A minibinder for the electron transfer subunit of dihydroorotate dehydrogenase B

The starting design is a 65-residue, three-helix minibinder that lays its first two helices against the electron transfer subunit of bacterial dihydroorotate dehydrogenase B (NAD(+)). All structures and binding outcomes here are computed predictions, and none comes from an assay.

Target sequence: MYDFEVASNDAVGEKVYRLVMRSPELASELRPGQFMNVAVPGDASHIVRLPFSFASTDPEAGTVELIYAVVGEGTRRLSEMPAGSTSTVVGPCGNGWDVKPGGRALAVAGGVGAPPVIAAARALAEAGREVDVVLGAQTKSRLWGEDDARALGAGEVVVTTDDGSYGMRGFTTQAMEALLARHEYDLVVTCGPAVMMAGVARLAEGAGVACQASLERMMTCGFGACSTCNVAMRAGGYKSCCMDGPVFDASEVAW

Starting sequence: NEEHREKLRMLAAHFLPVFLEMNDEQIRPYFREMIGEFVFDNDLEYNDEVEEFVEELIEEVRRSR

On binder helix 1, L11 and H14 rest against target F171, while F15, V18 and F19 cover a nonpolar patch formed by target V195, M196 and A198. On helix 2, Y30 joins that patch, E37 and D41 form salt bridges with target R217 and R142 respectively, and F40 lies on the target loop around V71. Each candidate makes mutations in the parent sequence, meaning the best binder design up to that point.

The first candidate, F to Q at position 40, is predicted to be harmless, with no real gain either. The phenylalanine lies against target V70, V71, G72 and R76. Glutamine keeps the V71 contact and makes a backbone hydrogen bond with target K15, while binder E33 and D41 gain hydrogen bonds. These may offset the lost packing. The parent sequence keeps F40.

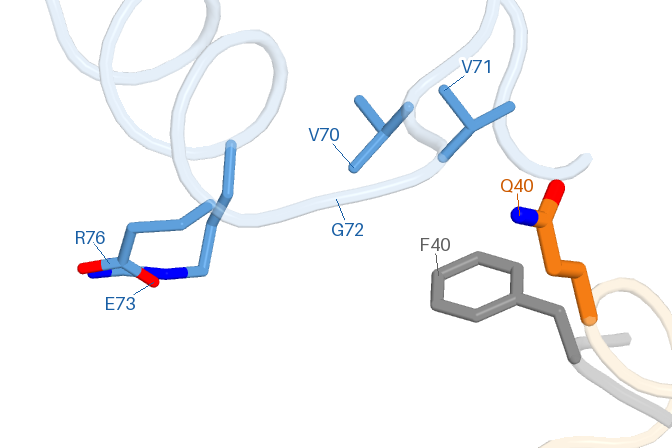
F to Q at position 40, with the old side chain in gray, the new one in orange, and target V70, V71, G72, E73 and R76 in blue. Here and below, any dashes link polar atoms that lie close in one sampled model; the text goes by what most predictions agree on, which may be fewer bonds.

Combining F to W at position 15 with G to T at position 36 is predicted to be neutral. Tryptophan stays on target V195 and M196 and also reaches F171 and T173, while position 36 has no stable contact in either form. Among other shifts, binder H14 loses its hydrogen bond to target T173 and binder V18 leaves target A198, so the larger ring may cost as much as it adds. Neither mutation is kept.

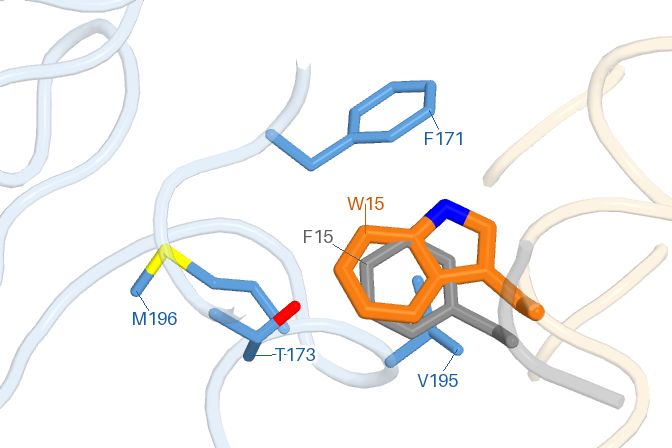
F to W at position 15, with target F171, T173, V195 and M196.

R to L at position 32, together with Y to P at position 46, is predicted to be harmful. Neither original residue holds a lasting contact with the target, and the candidate cannot be placed reliably, so contacts do not explain the result. Proline might distort the loop after helix 2, but the two effects cannot be separated. Both mutations are dropped.

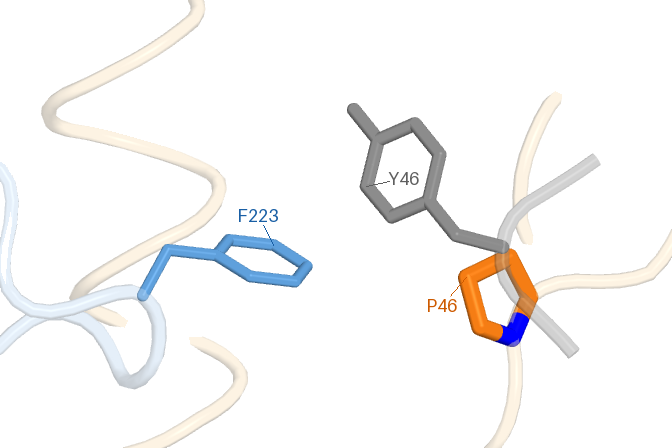
Y to P at position 46, with target F223.

The prediction for N to D at position 23 with G to S at position 36 is that they are harmless but bring no benefit. Neither position engages the target consistently, before or after, which fits the lack of effect. The parent sequence is unchanged.

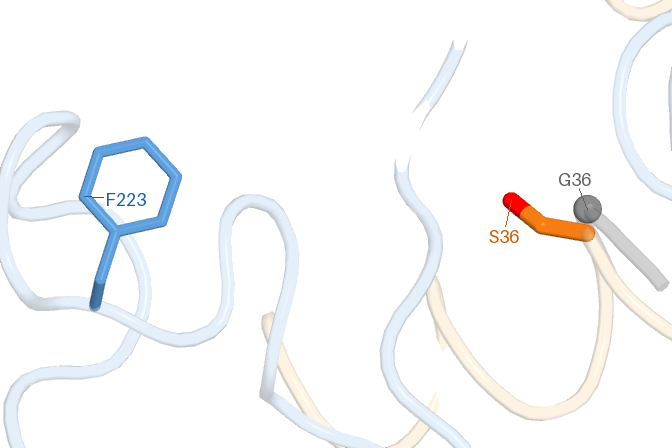
G to S at position 36, with target F223.

A candidate carrying P to A at position 17 and F to L at position 53 is predicted to be harmful. Binder P17 only grazes target R202, and F53 in helix 3 has no regular contact with the target. No dependable model of the complex emerges. Altered helix shape or packing within the binder is a possible cause, though neither mutation can be singled out, and neither is kept.

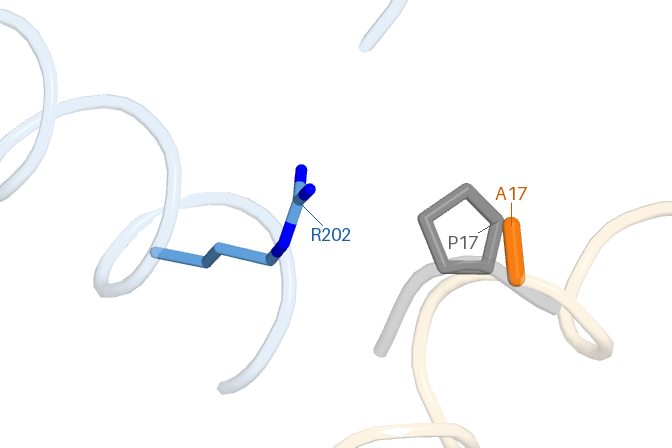
P to A at position 17, with the candidate laid onto the parent's pose and target R202 drawn.

On its own, E to Q at position 33 is predicted to be harmful. This helix 2 glutamate makes only glancing contact with target A194, yet with glutamine the binder's placement becomes uncertain. The side chains are similar in size, which suggests that the negative charge matters, perhaps because target R217 is nearby. E33 stays.

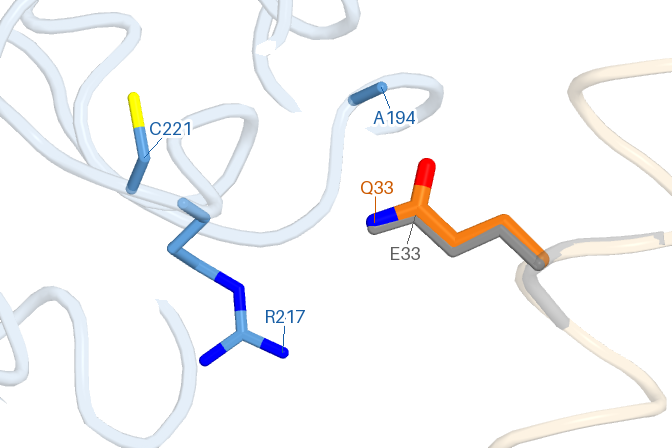
E to Q at position 33, with target A194, R217 and C221.

F to Y at position 15 is predicted to be helpful. Both rings sit on target V195 and M196, and binder E33 gains a hydrogen bond to the backbone of target A194. Tyrosine preserves the aromatic packing and adds a hydroxyl that may suit the polar edge of the patch, although no specific partner for it appears. The parent sequence now carries Y15.

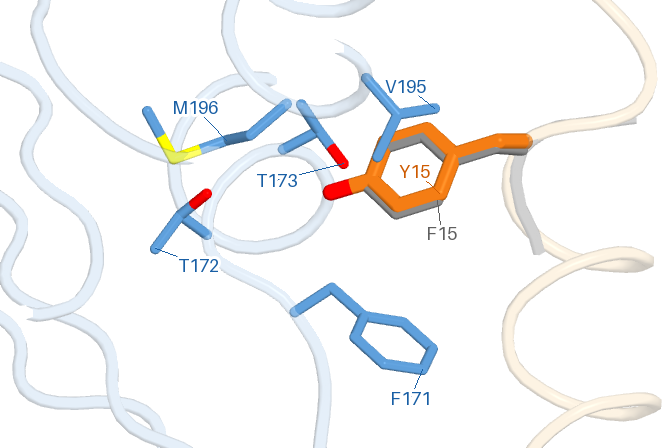
F to Y at position 15, with target F171, T172, T173, V195 and M196.

Shortening an acidic side chain, E to D at position 37, is also predicted to be helpful. In the current parent's model, the glutamate only brushes target R217, whereas aspartate forms a salt bridge with it. Binder E33, F40 and D41 also settle against target R217, K15 and R142 respectively. The shorter side chain plausibly pairs its charge while letting helix 2 sit closer. D37 is carried forward.

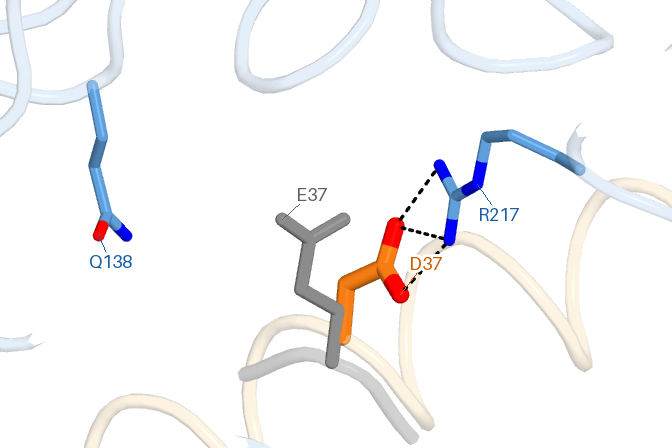
E to D at position 37, with target Q138 and R217.

In helix 1, L to K at position 11 is predicted to be helpful. Leucine simply leans on target F171. Lysine keeps that contact and adds a salt bridge to target D162, and binder P17 now rests against target R202. Lysine probably fits because its hydrocarbon stem can lie along the ring while its charged tip reaches the acid. K11 joins the parent sequence.

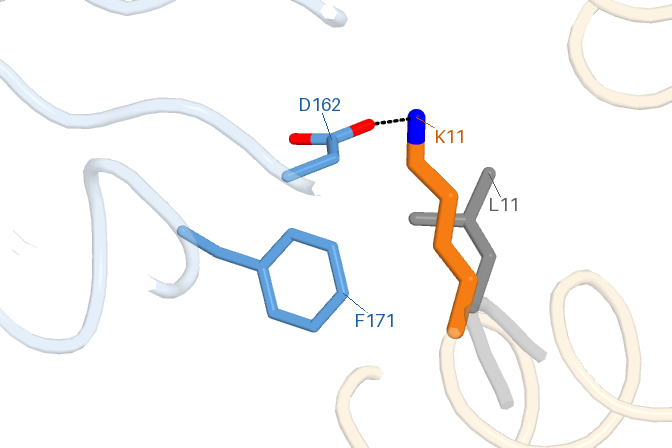
L to K at position 11, with target D162 and F171.

Y to L at position 15 is predicted to be very harmful. In this parent the tyrosine covers target T173, V195 and M196, and with leucine no trustworthy binding arrangement is found. Phenylalanine, tryptophan and tyrosine are all accommodated here, so the site seems to need a broad aromatic face that leucine cannot supply. Y15 is retained.

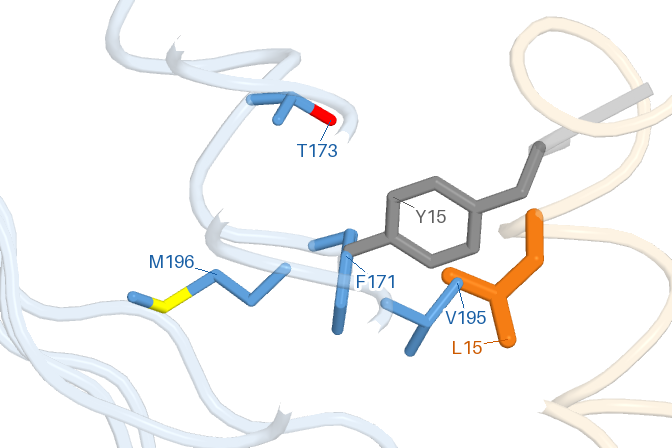
Y to L at position 15, with target F171, T173, V195 and M196.

For H to I at position 14, the predicted effect is strongly harmful. Histidine lies against target F171 and Q174 and hydrogen bonds to T173. Isoleucine contacts target D162 and F171 but cannot make that bond. Binder K11 also comes off target F171, and binder P17 off target R202. Despite some new packing elsewhere, the polar ring appears important for seating helix 1, and the parent sequence keeps it.

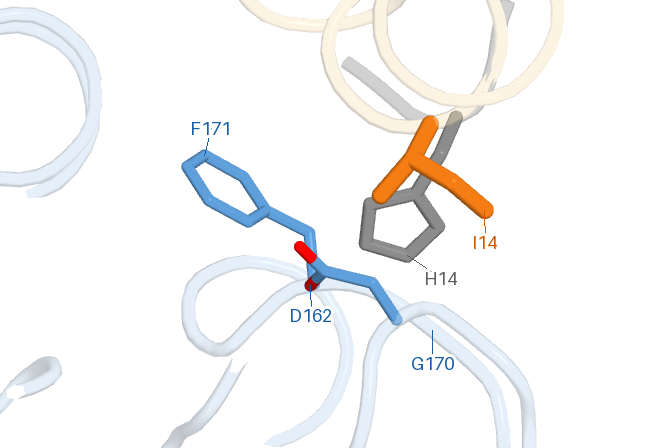
H to I at position 14, with the parent laid onto the candidate's pose and target D162, G170 and F171 drawn.

Y to Q at position 30 is likewise predicted to be very harmful. The tyrosine nestles among target A194, V195, A198 and W255, while glutamine merely skims A194, V195 and W255. Binder E33 also loses its hold on target A194 and R217. A smaller, polar side chain probably leaves this nonpolar surface poorly covered, and a new hydrogen bond from binder Q26 to the target W255 backbone does not compensate. The mutation is discarded.

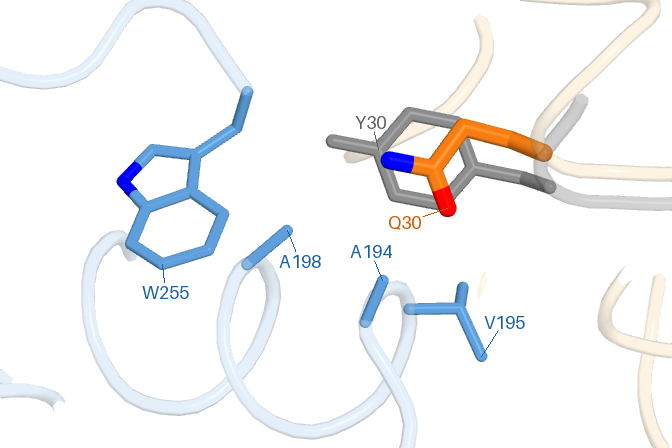
Y to Q at position 30, with target A194, V195, A198 and W255.

Made together, N to M at position 1 and F to Y at position 38 are predicted to be helpful. Position 1 has no persistent target contact either way. At position 38, a marginal contact with target Q138 becomes firmer packing, and tyrosine's more polar ring may suit that amide. This makes it the more visible explanation, but neither mutation is tested alone. Both enter the parent sequence.

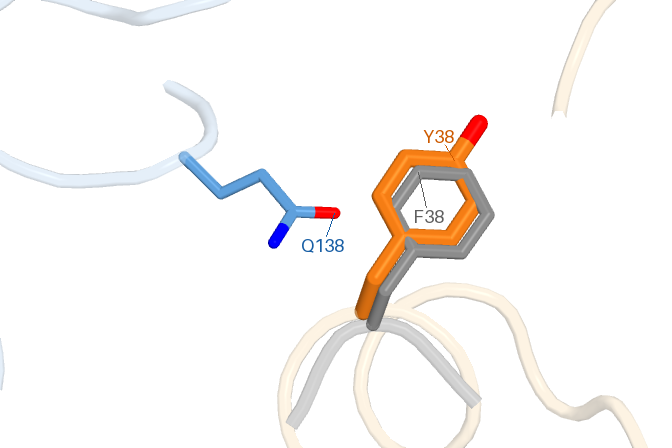
F to Y at position 38, with target Q138.

F to H at position 19 is predicted to be severely harmful. Phenylalanine presses against target V195, which histidine hardly reaches. Binder Y38 also loses its packing with target Q138, though binder F40 gains contact with target V70. The smaller, more polar ring is probably a poor partner for valine, and F19 stays.

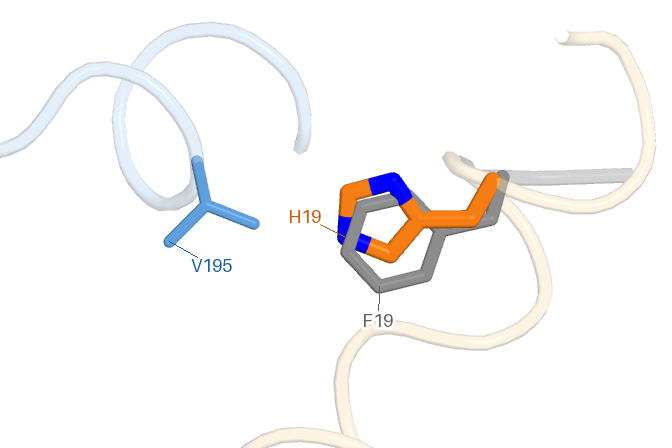
F to H at position 19, with target V195.

At the same site, F to R at position 19 is predicted to be very harmful too. A flexible, charged side chain replaces the ring on target V195, and the binder can no longer be positioned with confidence. Together with the histidine result, this suggests that the position needs nonpolar bulk. The parent sequence is unchanged.

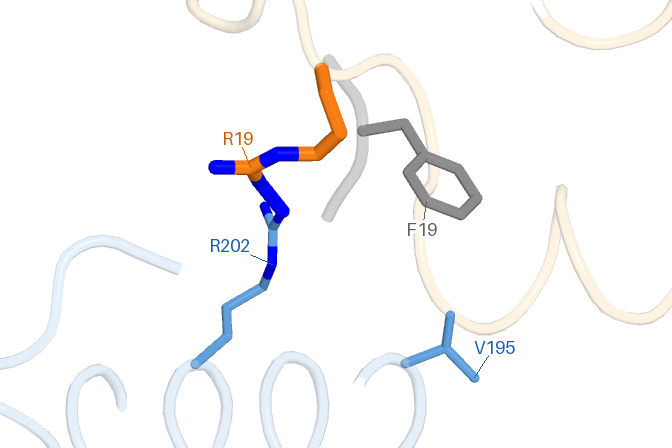
F to R at position 19, with target V195 and R202.

The best design overall carries N to M at position 1, L to K at position 11, F to Y at position 15, E to D at position 37 and F to Y at position 38. It is predicted to bind far better than the starting design, and its interface is modelled with confidence.

Final sequence: MEEHREKLRMKAAHYLPVFLEMNDEQIRPYFREMIGDYVFDNDLEYNDEVEEFVEELIEEVRRSR

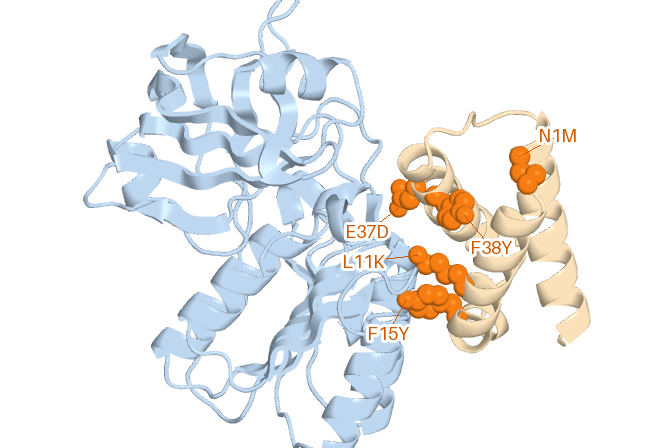
The whole final complex, with the target in pale blue, the binder in pale orange and the side chains that differ from the start as orange spheres.

The predictions favor a binder that covers the nonpolar patch around target V195 with aromatic rings: tyrosine at position 15, phenylalanine at 19 and tyrosine at 30. Beside these, they favor histidine at 14, which packs against target F171 while hydrogen bonding to T173, and lysine at 11, which spans target F171 and D162.

Along helix 2, the models favor acids facing the target's arginines, with binder E33 and the short D37 at target R217, and binder D41 at target R142. Tyrosine at 38 appears to suit target Q138, although its benefit is seen only alongside methionine at 1. Position 40 tolerates glutamine, and positions 23 and 36 show little preference in the pairs tried. The predictions argue against leucine at 15, isoleucine at 14, polar replacements at 19 or 30, and removing the charge at 33. They also call for care where target contact is slight or absent, since the paired mutations at 32 and 46, and at 17 and 53, are both predicted to be harmful.